Shaping a minibinder against a rice NAC domain protein

The surface covered by the binder lay mainly at the N-terminal end of the target, a NAC domain-containing protein from rice (Oryza). There, a loop rich in hydrophobic residues ran into helices bearing aromatic side chains, with charged groups around the edges. All structures and outcomes here were computed rather than measured, so every effect on binding is a prediction.

Target sequence: MLFFPRPIPKDLITFYLPRLIAGKPTKDTEKFVCRADVYGSEPSDLAGKFAPVPRCEKGGRLFFTSCKRHKGSSTRKERTAGDGTWVRQNSKGVKNKAGVKVGETQNFRFKKDGSYTDWLMEEHHCCRQQAVAGDEEPVICRMYVSPRAPPDSAARQESAAFVQQKPAPQVSEPPCDKKKRDDVAEEAPAAA

Starting binder, with 64 residues and three helices: MSEEERERLRDEITRRAYEFLKGRAKNDEEAIERLFQRIERSGLFDEEQYNELFILYLKIREEQ

A model of the two together, with the target as the first chain:
């Protein structure tokens, strides 16, 4: 039984990202923001490994990852992933309640085999981390299928084909074993 | 219901939620889940306001 936030960019940038960078998130945060090398595989591969966050209006998956910093003033940001590329579509500044800019959300669409797919990604950047020198910047990404994608879109099918990796339920963990251990009458059930 | 009344109710619910969470943050996940479900169903909290409460909960857990 899990309950999840509906994080907005300001909260991802000002609360979740610093805690993930510091290595001190609670286990509760790790239930909905997964650590993954987002750019080490295609969105279909990530979707096969990670469950969508429940109750997210756009649907999708949240990741804490690192991205390459761009050297110089490139006006187009592209990030290779597998045999395709995340291509930046736009960027939007993010402000806190006091109206101070705290970061930006860069929006990407995945392109493969010369065509855009229906996979979208928000890459959330903190101003402080953008100012740090180095090769990589820590970010939080939300990877999701375009709400405008047709029902038979490959991206929708890929997102729905999630395979959850967890122990088989037949571990001798008894369902409500408290009852079974106490229940002499059931046992009568000879089956016991 | 006026927006002023909605804001007053949000403030009161937030205060009561804080006291509840301080007493139960690490020990009663079901009660906490029911609290957030009730807050969500109230219709009084937009996404930002809901997330502020969730962040408050996470901060309380960090303190414990």
């Amino acid at each position: 039984m899990l309950f999840f936030p509906r994080p907005i960019p300001k909260d991802l940038i000002t609360f979740y990202l610093p805690r993930l960078i510091a290595g001190k998130p609670t286990k509760d945060t790790e239930k909905f923001v997964c650590r993954a090398d987002v750019y080490g595989s295609e969105p279909s591969d990530l979707a096969g490994k990670f469950a969508p966050v429940p109750r997210c209006e756009k649907g999708g998956r949240l990741f804490f990852t690192s991205c390459k910093r761009h050297k110089g003033s490139s006006t187009r940001k592209e990030r290779t992933a597998g045999d395709g590329t995340w291509v930046r579509q736009n960027s939007k500044g993010v402000k806190n309640k006091a109206g101070v800019k705290v970061g930006e959300t860069q929006n990407f669409r995945f392109k493969k085999d010369g065509s855009y797919t229906d996979w979208l990604m928000e890459e959330h950047h903190c101003c402080r981390q953008q100012a740090v020198a180095g090769d990589e910047e820590p970010v939080i990404c939300r990877m999701y299928v375009s709400p405008r994608a047709p029902p038979d879109s490959a991206a929708r099918q890929e997102s729905a084909a999630f395979v959850q990796q967890k122990p088989a339920p037949q571990v001798s963990e008894p369902p409500c074993d408290k009852k079974k251990r106490d229940d002499v009458a059931e046992e009568a059930p000879a089956a016991a | 219901m006026s927006e002023e009344e909605r804001e007053r109710l949000r403030d009161e619910i937030t205060r009561r939620a804080y006291e509840f969470l301080k007493g139960r943050a690490k020990n009663d996940e079901e009660a906490i889940e029911r609290l957030f479900q009730r807050i969500e169903r109230s219709g009084l909290f937009d996404e930002e306001q809901y997330n502020e409460l969730f962040i408050l909960y996470l901060k309380i857990r960090e303190e414990q």

The binder's second helix set Ile32, Glu33 and Phe36 against target Phe3. Its third helix covered target Phe4, Pro5, Phe15 and Tyr16, and both helices formed salt bridges. In each round, a script mutated the working design, meaning the best one so far, and the variant was compared with it.

Round 1 introduced I39V+R61K, and the predicted effect was neutral. Binder position 39 had no lasting contact with the target as either isoleucine or valine. On the third helix, Lys61 kept the positive charge of arginine and its salt bridge to target Asp28. The starting sequence remained the working design.

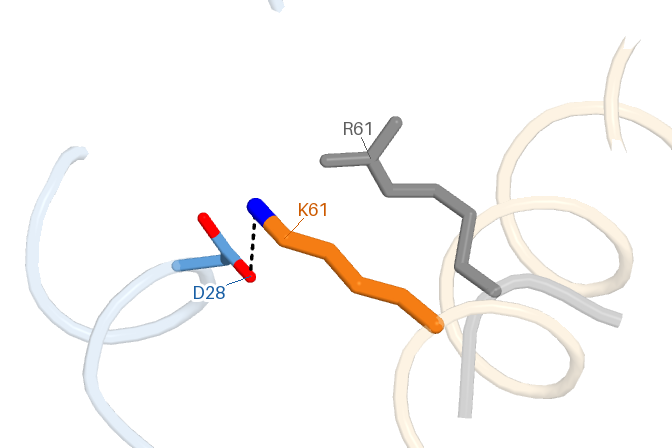
R61K beside target Asp28, with the old side chain in gray, the new one in orange and the target in blue. These views use one predicted model apiece and draw its polar contacts as dashes; a bond that most other predictions lack is treated as absent in the text.

In round 2, S2T+E19R came out about level by the score and was not kept. Binder position 2, in the opening loop, and position 19, on the first helix, engaged the target neither before nor after, which probably explains why even a charge reversal mattered little.

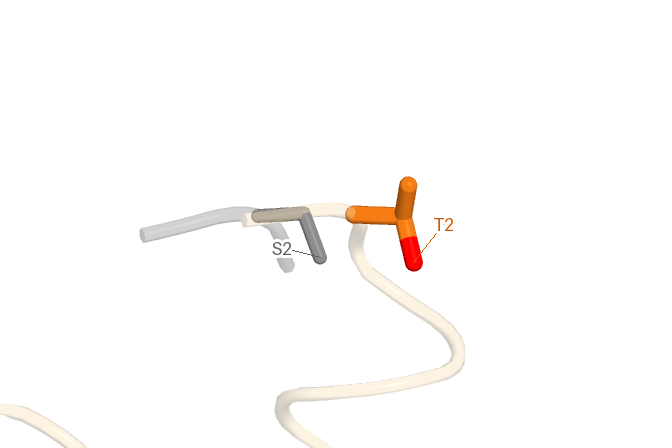
S2T, with no target residue near enough to be drawn.

Round 3 combined E29I+E40F+N51M, with a strongly negative predicted effect. Binder Glu29 had paired with target Lys31, and Glu40 with target Arg6 and Arg55, while Asn51 had hydrogen-bonded to the backbone of that same Arg6. Hydrophobic replacements could supply none of these polar interactions. The variant could not be placed reliably on the target, however, and no single mutation could be blamed.

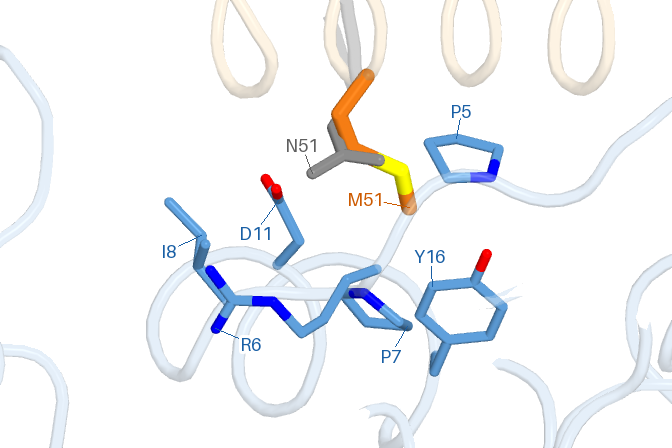
N51M among target Pro5, Arg6, Pro7, Ile8, Asp11 and Tyr16.

With E40Y+K59W+E62W in round 4, the design was far less likely to bind, by the model. Aromatic rings replaced binder Glu40 and Glu62, both paired with target arginines, and Lys59, which had rested on target Phe15. No dependable complex emerged, so lost charge pairing and excess bulk were only plausible causes.

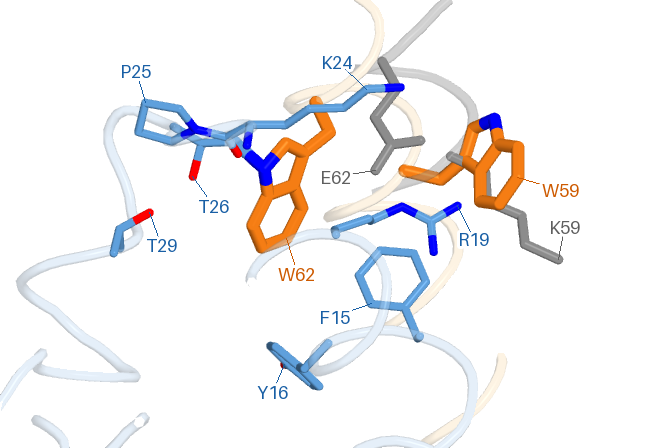
E62W and K59W near target Phe15, Tyr16, Arg19 and Thr26.

Round 5 tested I32A+E62D, which was inferior by the score. Both mutations shortened a side chain. Binder Ala32 only grazed target Phe3, where isoleucine had packed, and Asp62 lay against target Thr26 instead of pairing with Arg19. Binder Lys59 also ended up near the like charge of that arginine, and Phe54 lost contact with target Phe32. Reduced reach at either mutated site could account for the decline.

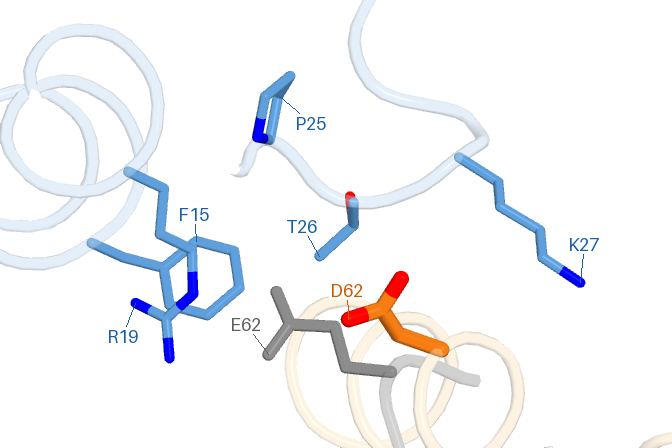
E62D with target Phe15, Arg19, Pro25, Thr26 and Lys27.

The predicted effect of F36R+I55F, in round 6, was sharply negative. Binder Phe36 had packed against target Phe3, and Ile55 against target Asp11 and Phe15. A charge in place of the first ring may have spoiled a hydrophobic contact, or the new ring may have crowded its site, but the modelled arrangement was too uncertain to tell.

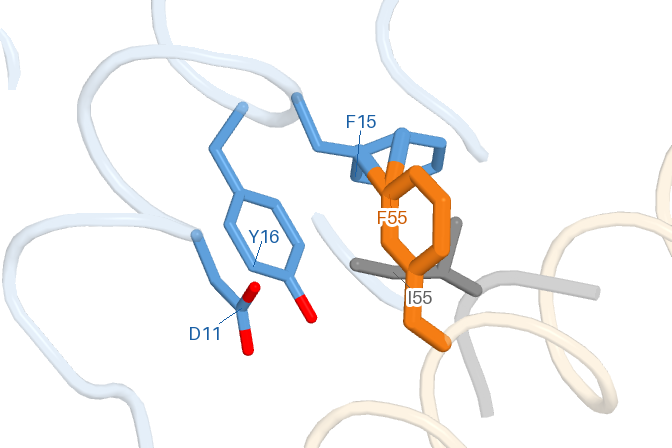
I55F beside target Asp11, Phe15 and Tyr16.

Round 7 brought E29R+F36Q+L58F, and the variant was far inferior by the score. It gave up the acid that paired with target Lys31, again made the neighbor of target Phe3 polar, and enlarged the leucine lying on target Phe15 and Tyr16. Its new contacts could not be established, although a second loss involving binder Phe36 cast suspicion on that position.

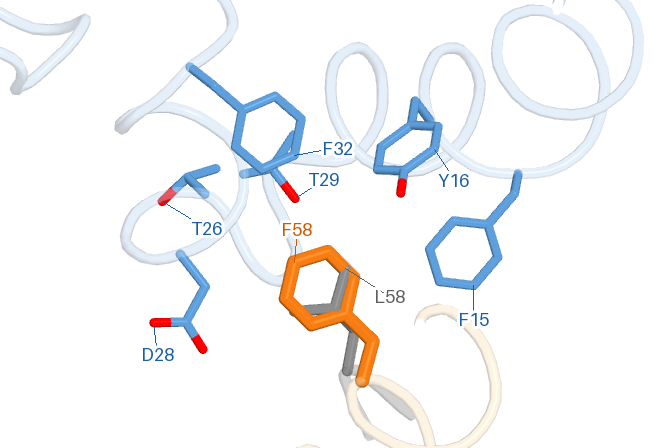
L58F among target Phe15, Tyr16, Asp28 and Phe32.

In round 8, E47F+E62V left the design much less likely to bind, by the model. Binder Glu47 had sat near target Glu57, so removing its charge might have eased a repulsion, but valine could not continue the salt bridge from binder position 62 to target Arg19. That loss was a possible cause, with no trustworthy structure to confirm it.

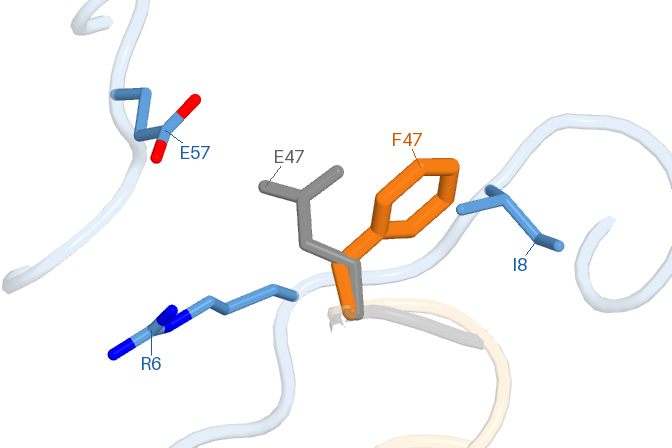
E47F laid onto the earlier design's pose, near target Arg6, Ile8 and Glu57.

Round 9 made E33D+E40D, with essentially no predicted effect. Binder Asp33 lost contact with target Met1 but gained a hydrogen bond to the backbone of Phe3. Asp40 merely brushed the target, without the salt bridges of the longer glutamate. Either a gain offset a loss, or those bridges were dispensable. The working design did not change.

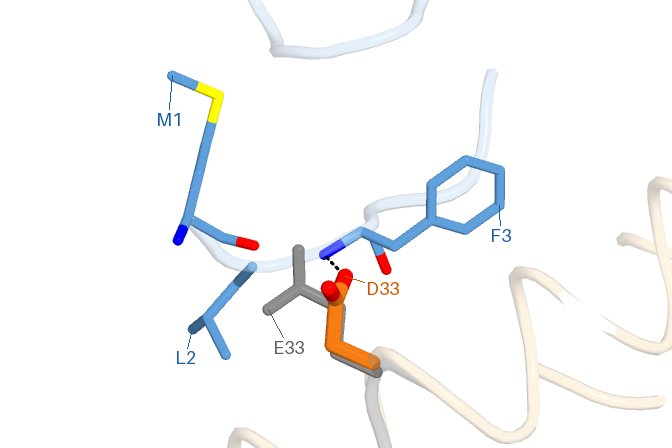
E33D beside target Met1, Leu2 and Phe3, with the old binder laid onto the new pose.

Y57F+L58F, in round 10, was roughly equal by the score and was set aside. Binder Phe58 reached beyond target Phe15 and Tyr16 to Pro5, Asp28 and Phe32. Meanwhile, binder position 57 let go of target Phe3, and binder Phe54 and Arg61 stopped packing against target Phe32 and Asp28, respectively. The larger ring seemed to take over its neighbors' contacts. Its tolerance here suggested that L58F alone did not explain round 7.

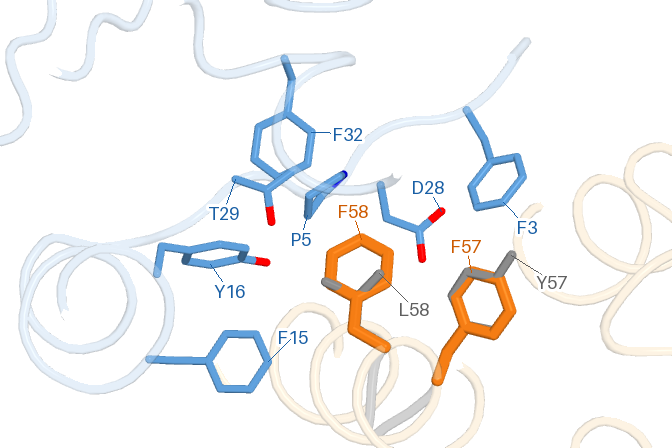
L58F and Y57F with target Phe3, Pro5, Phe15, Tyr16, Asp28 and Phe32.

Round 11 paired E33D+Q37Y, and the predicted effect was positive. Binder Asp33 kept its packing on target Met1, Leu2 and Phe3 and added hydrogen bonds to the backbone of the latter two. One helical turn away, Tyr37 settled against target Phe3, where glutamine had made no steady contact. Binder Tyr57 also met target Met1, and Glu29 no longer sat close to the like charge of target Asp28.

A short carboxylate is well suited to accepting hydrogen bonds from exposed backbone, and an aromatic ring to covering a phenylalanine. Together they probably held the target's loop more securely, though neither was tested alone. This variant became the working design.

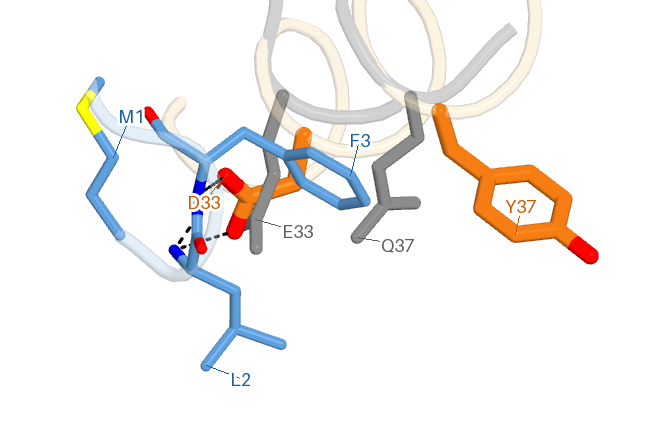
E33D and Q37Y beside target Met1, Leu2 and Phe3.

In round 12, I55H+Y57K+R61K made the design more likely to bind, by the model. Binder His55 preserved the packing on target Asp11 and Phe15 and added packing and a hydrogen bond with Tyr16, a bond that the phenylalanine of round 6 could not have offered. Lys57 exchanged contact with target Met1 for a salt bridge to Asp28, with which binder Lys61 also paired.

The binder shifted as well, bringing its Arg34 and Tyr37 against target Pro174 and Glu173, respectively. Binder Asp33 lost its hydrogen bond to target Phe3, and Glu29 left target Lys31 for the vicinity of Asp28. Since R61K had been part of a neutral pair in round 1, the new polar contacts at positions 55 and 57 were the likelier source of the gain. All three mutations entered the working design.

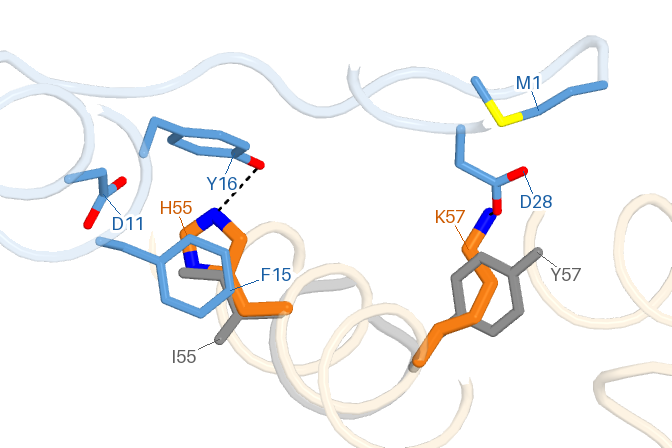
I55H and Y57K with target Met1, Asp11, Phe15, Tyr16 and Asp28, the old binder laid onto the new pose.

Round 13 tried F36M+E47Q, which was far inferior by the score. In the working design, binder Glu47 had come to form a salt bridge with target Arg6, and glutamine traded this for a backbone hydrogen bond. Met36 still touched target Phe3, but the binder moved, and its Asp33 lost hold of target Leu2 and Phe3. A new hydrogen bond from binder Asn51 to target Asp11 apparently did not compensate.

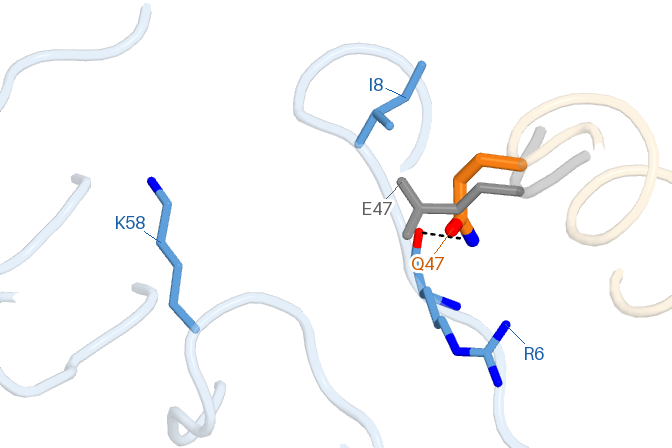
E47Q near target Arg6, Ile8 and Lys58.

For E30K+F36M+K59E, in round 14, the predicted effect was strongly negative. Binder position 30 lost only a glancing contact, Met36 stayed on target Phe3, and Glu59 added a salt bridge to target Arg19 while remaining on Phe15. These local contacts did not explain so large a decline, although the separation of binder Arg34 and Tyr37 from the target's Glu173 and Pro174 segment may have contributed.

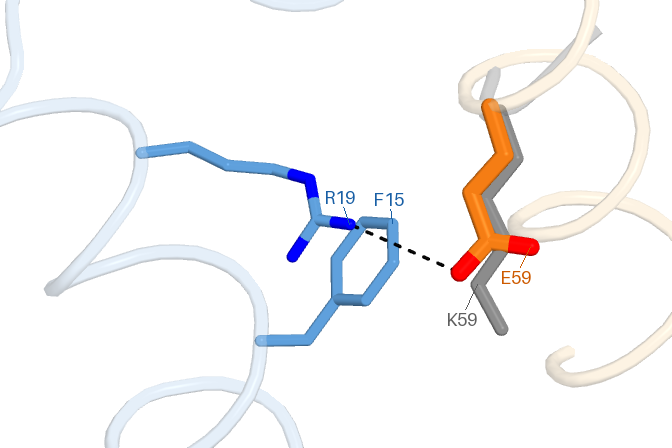
K59E beside target Phe15 and Arg19.

Round 15 applied S2T+N27T, leaving the design about as likely to bind, by the model. Neither binder position held the target before or after. The contact between binder Arg34 and target Pro174 disappeared, suggesting that it counted for little by itself. The mutations were not retained.

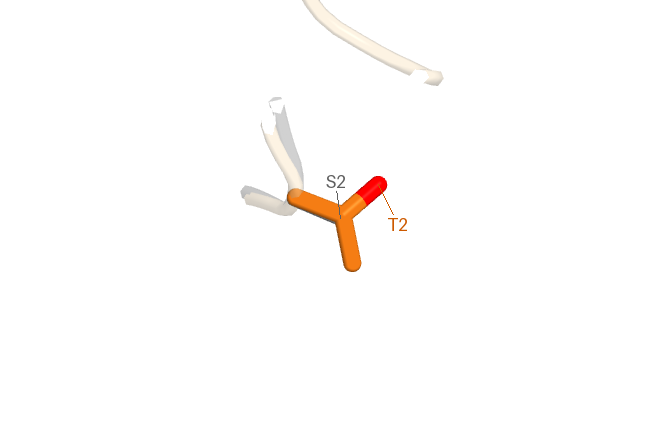
S2T with the old binder laid onto the new pose and no target residue close enough to show.

In round 16, F36M+K59E was far inferior by the score, so the decline in round 14 had not required E30K. Binder Glu59 again paired with target Arg19, but the binder shifted and its Met36 came away from target Phe3. Binder Arg34, Tyr37 and Lys61 also lost packing contacts. Flexible methionine probably substituted poorly for a flat ring, although F36M was never isolated and K59E may have shared the blame.

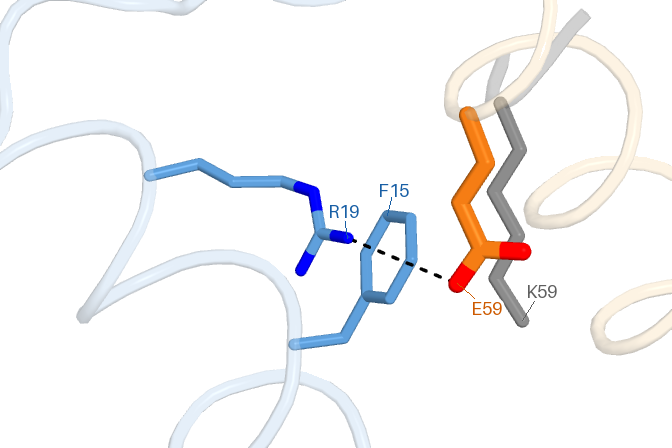
K59E with target Phe15 and Arg19 alongside.

The best design overall came from round 12 and carried E33D+Q37Y+I55H+Y57K+R61K. It was superior to the start by the score, and its interface was predicted with confidence.

Final sequence: MSEEERERLRDEITRRAYEFLKGRAKNDEEAIDRLFYRIERSGLFDEEQYNELFHLKLKIKEEQ

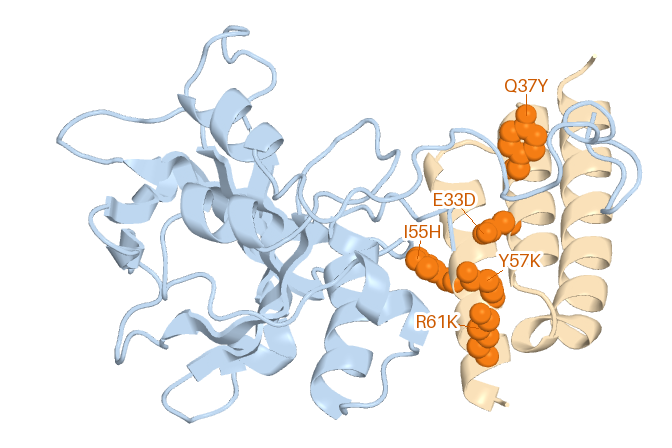
The final complex, with the target in pale blue, the binder in pale orange and the side chains that differ from the start as orange spheres.

For this target, the predictions favored a second helix that surrounded target Phe3 with aromatic rings at binder positions 36 and 37, and that bonded to the neighboring backbone through a short acid at 33. On the third helix, they favored hydrophobic residues at 54 and 58, with leucine or phenylalanine acceptable at 58, and a ring at 55 able to hydrogen-bond to target Tyr16. Around this core, the preferred design kept Asn51 on the backbone of target Arg6 and matched charge to charge: lysines at 57 and 61 for target Asp28, and glutamates at 40 and 47 for target Arg6, at 48 and 52 for target Lys97, and at 62 for target Arg19.

The clearest change to avoid was replacing binder Phe36, since every variant that did so fared far worse in the predictions. Replacing Glu62 or putting an aromatic ring at 40 also accompanied losses each time, though all these warnings came from combined mutations. Changes away from the interface offered no predicted benefit.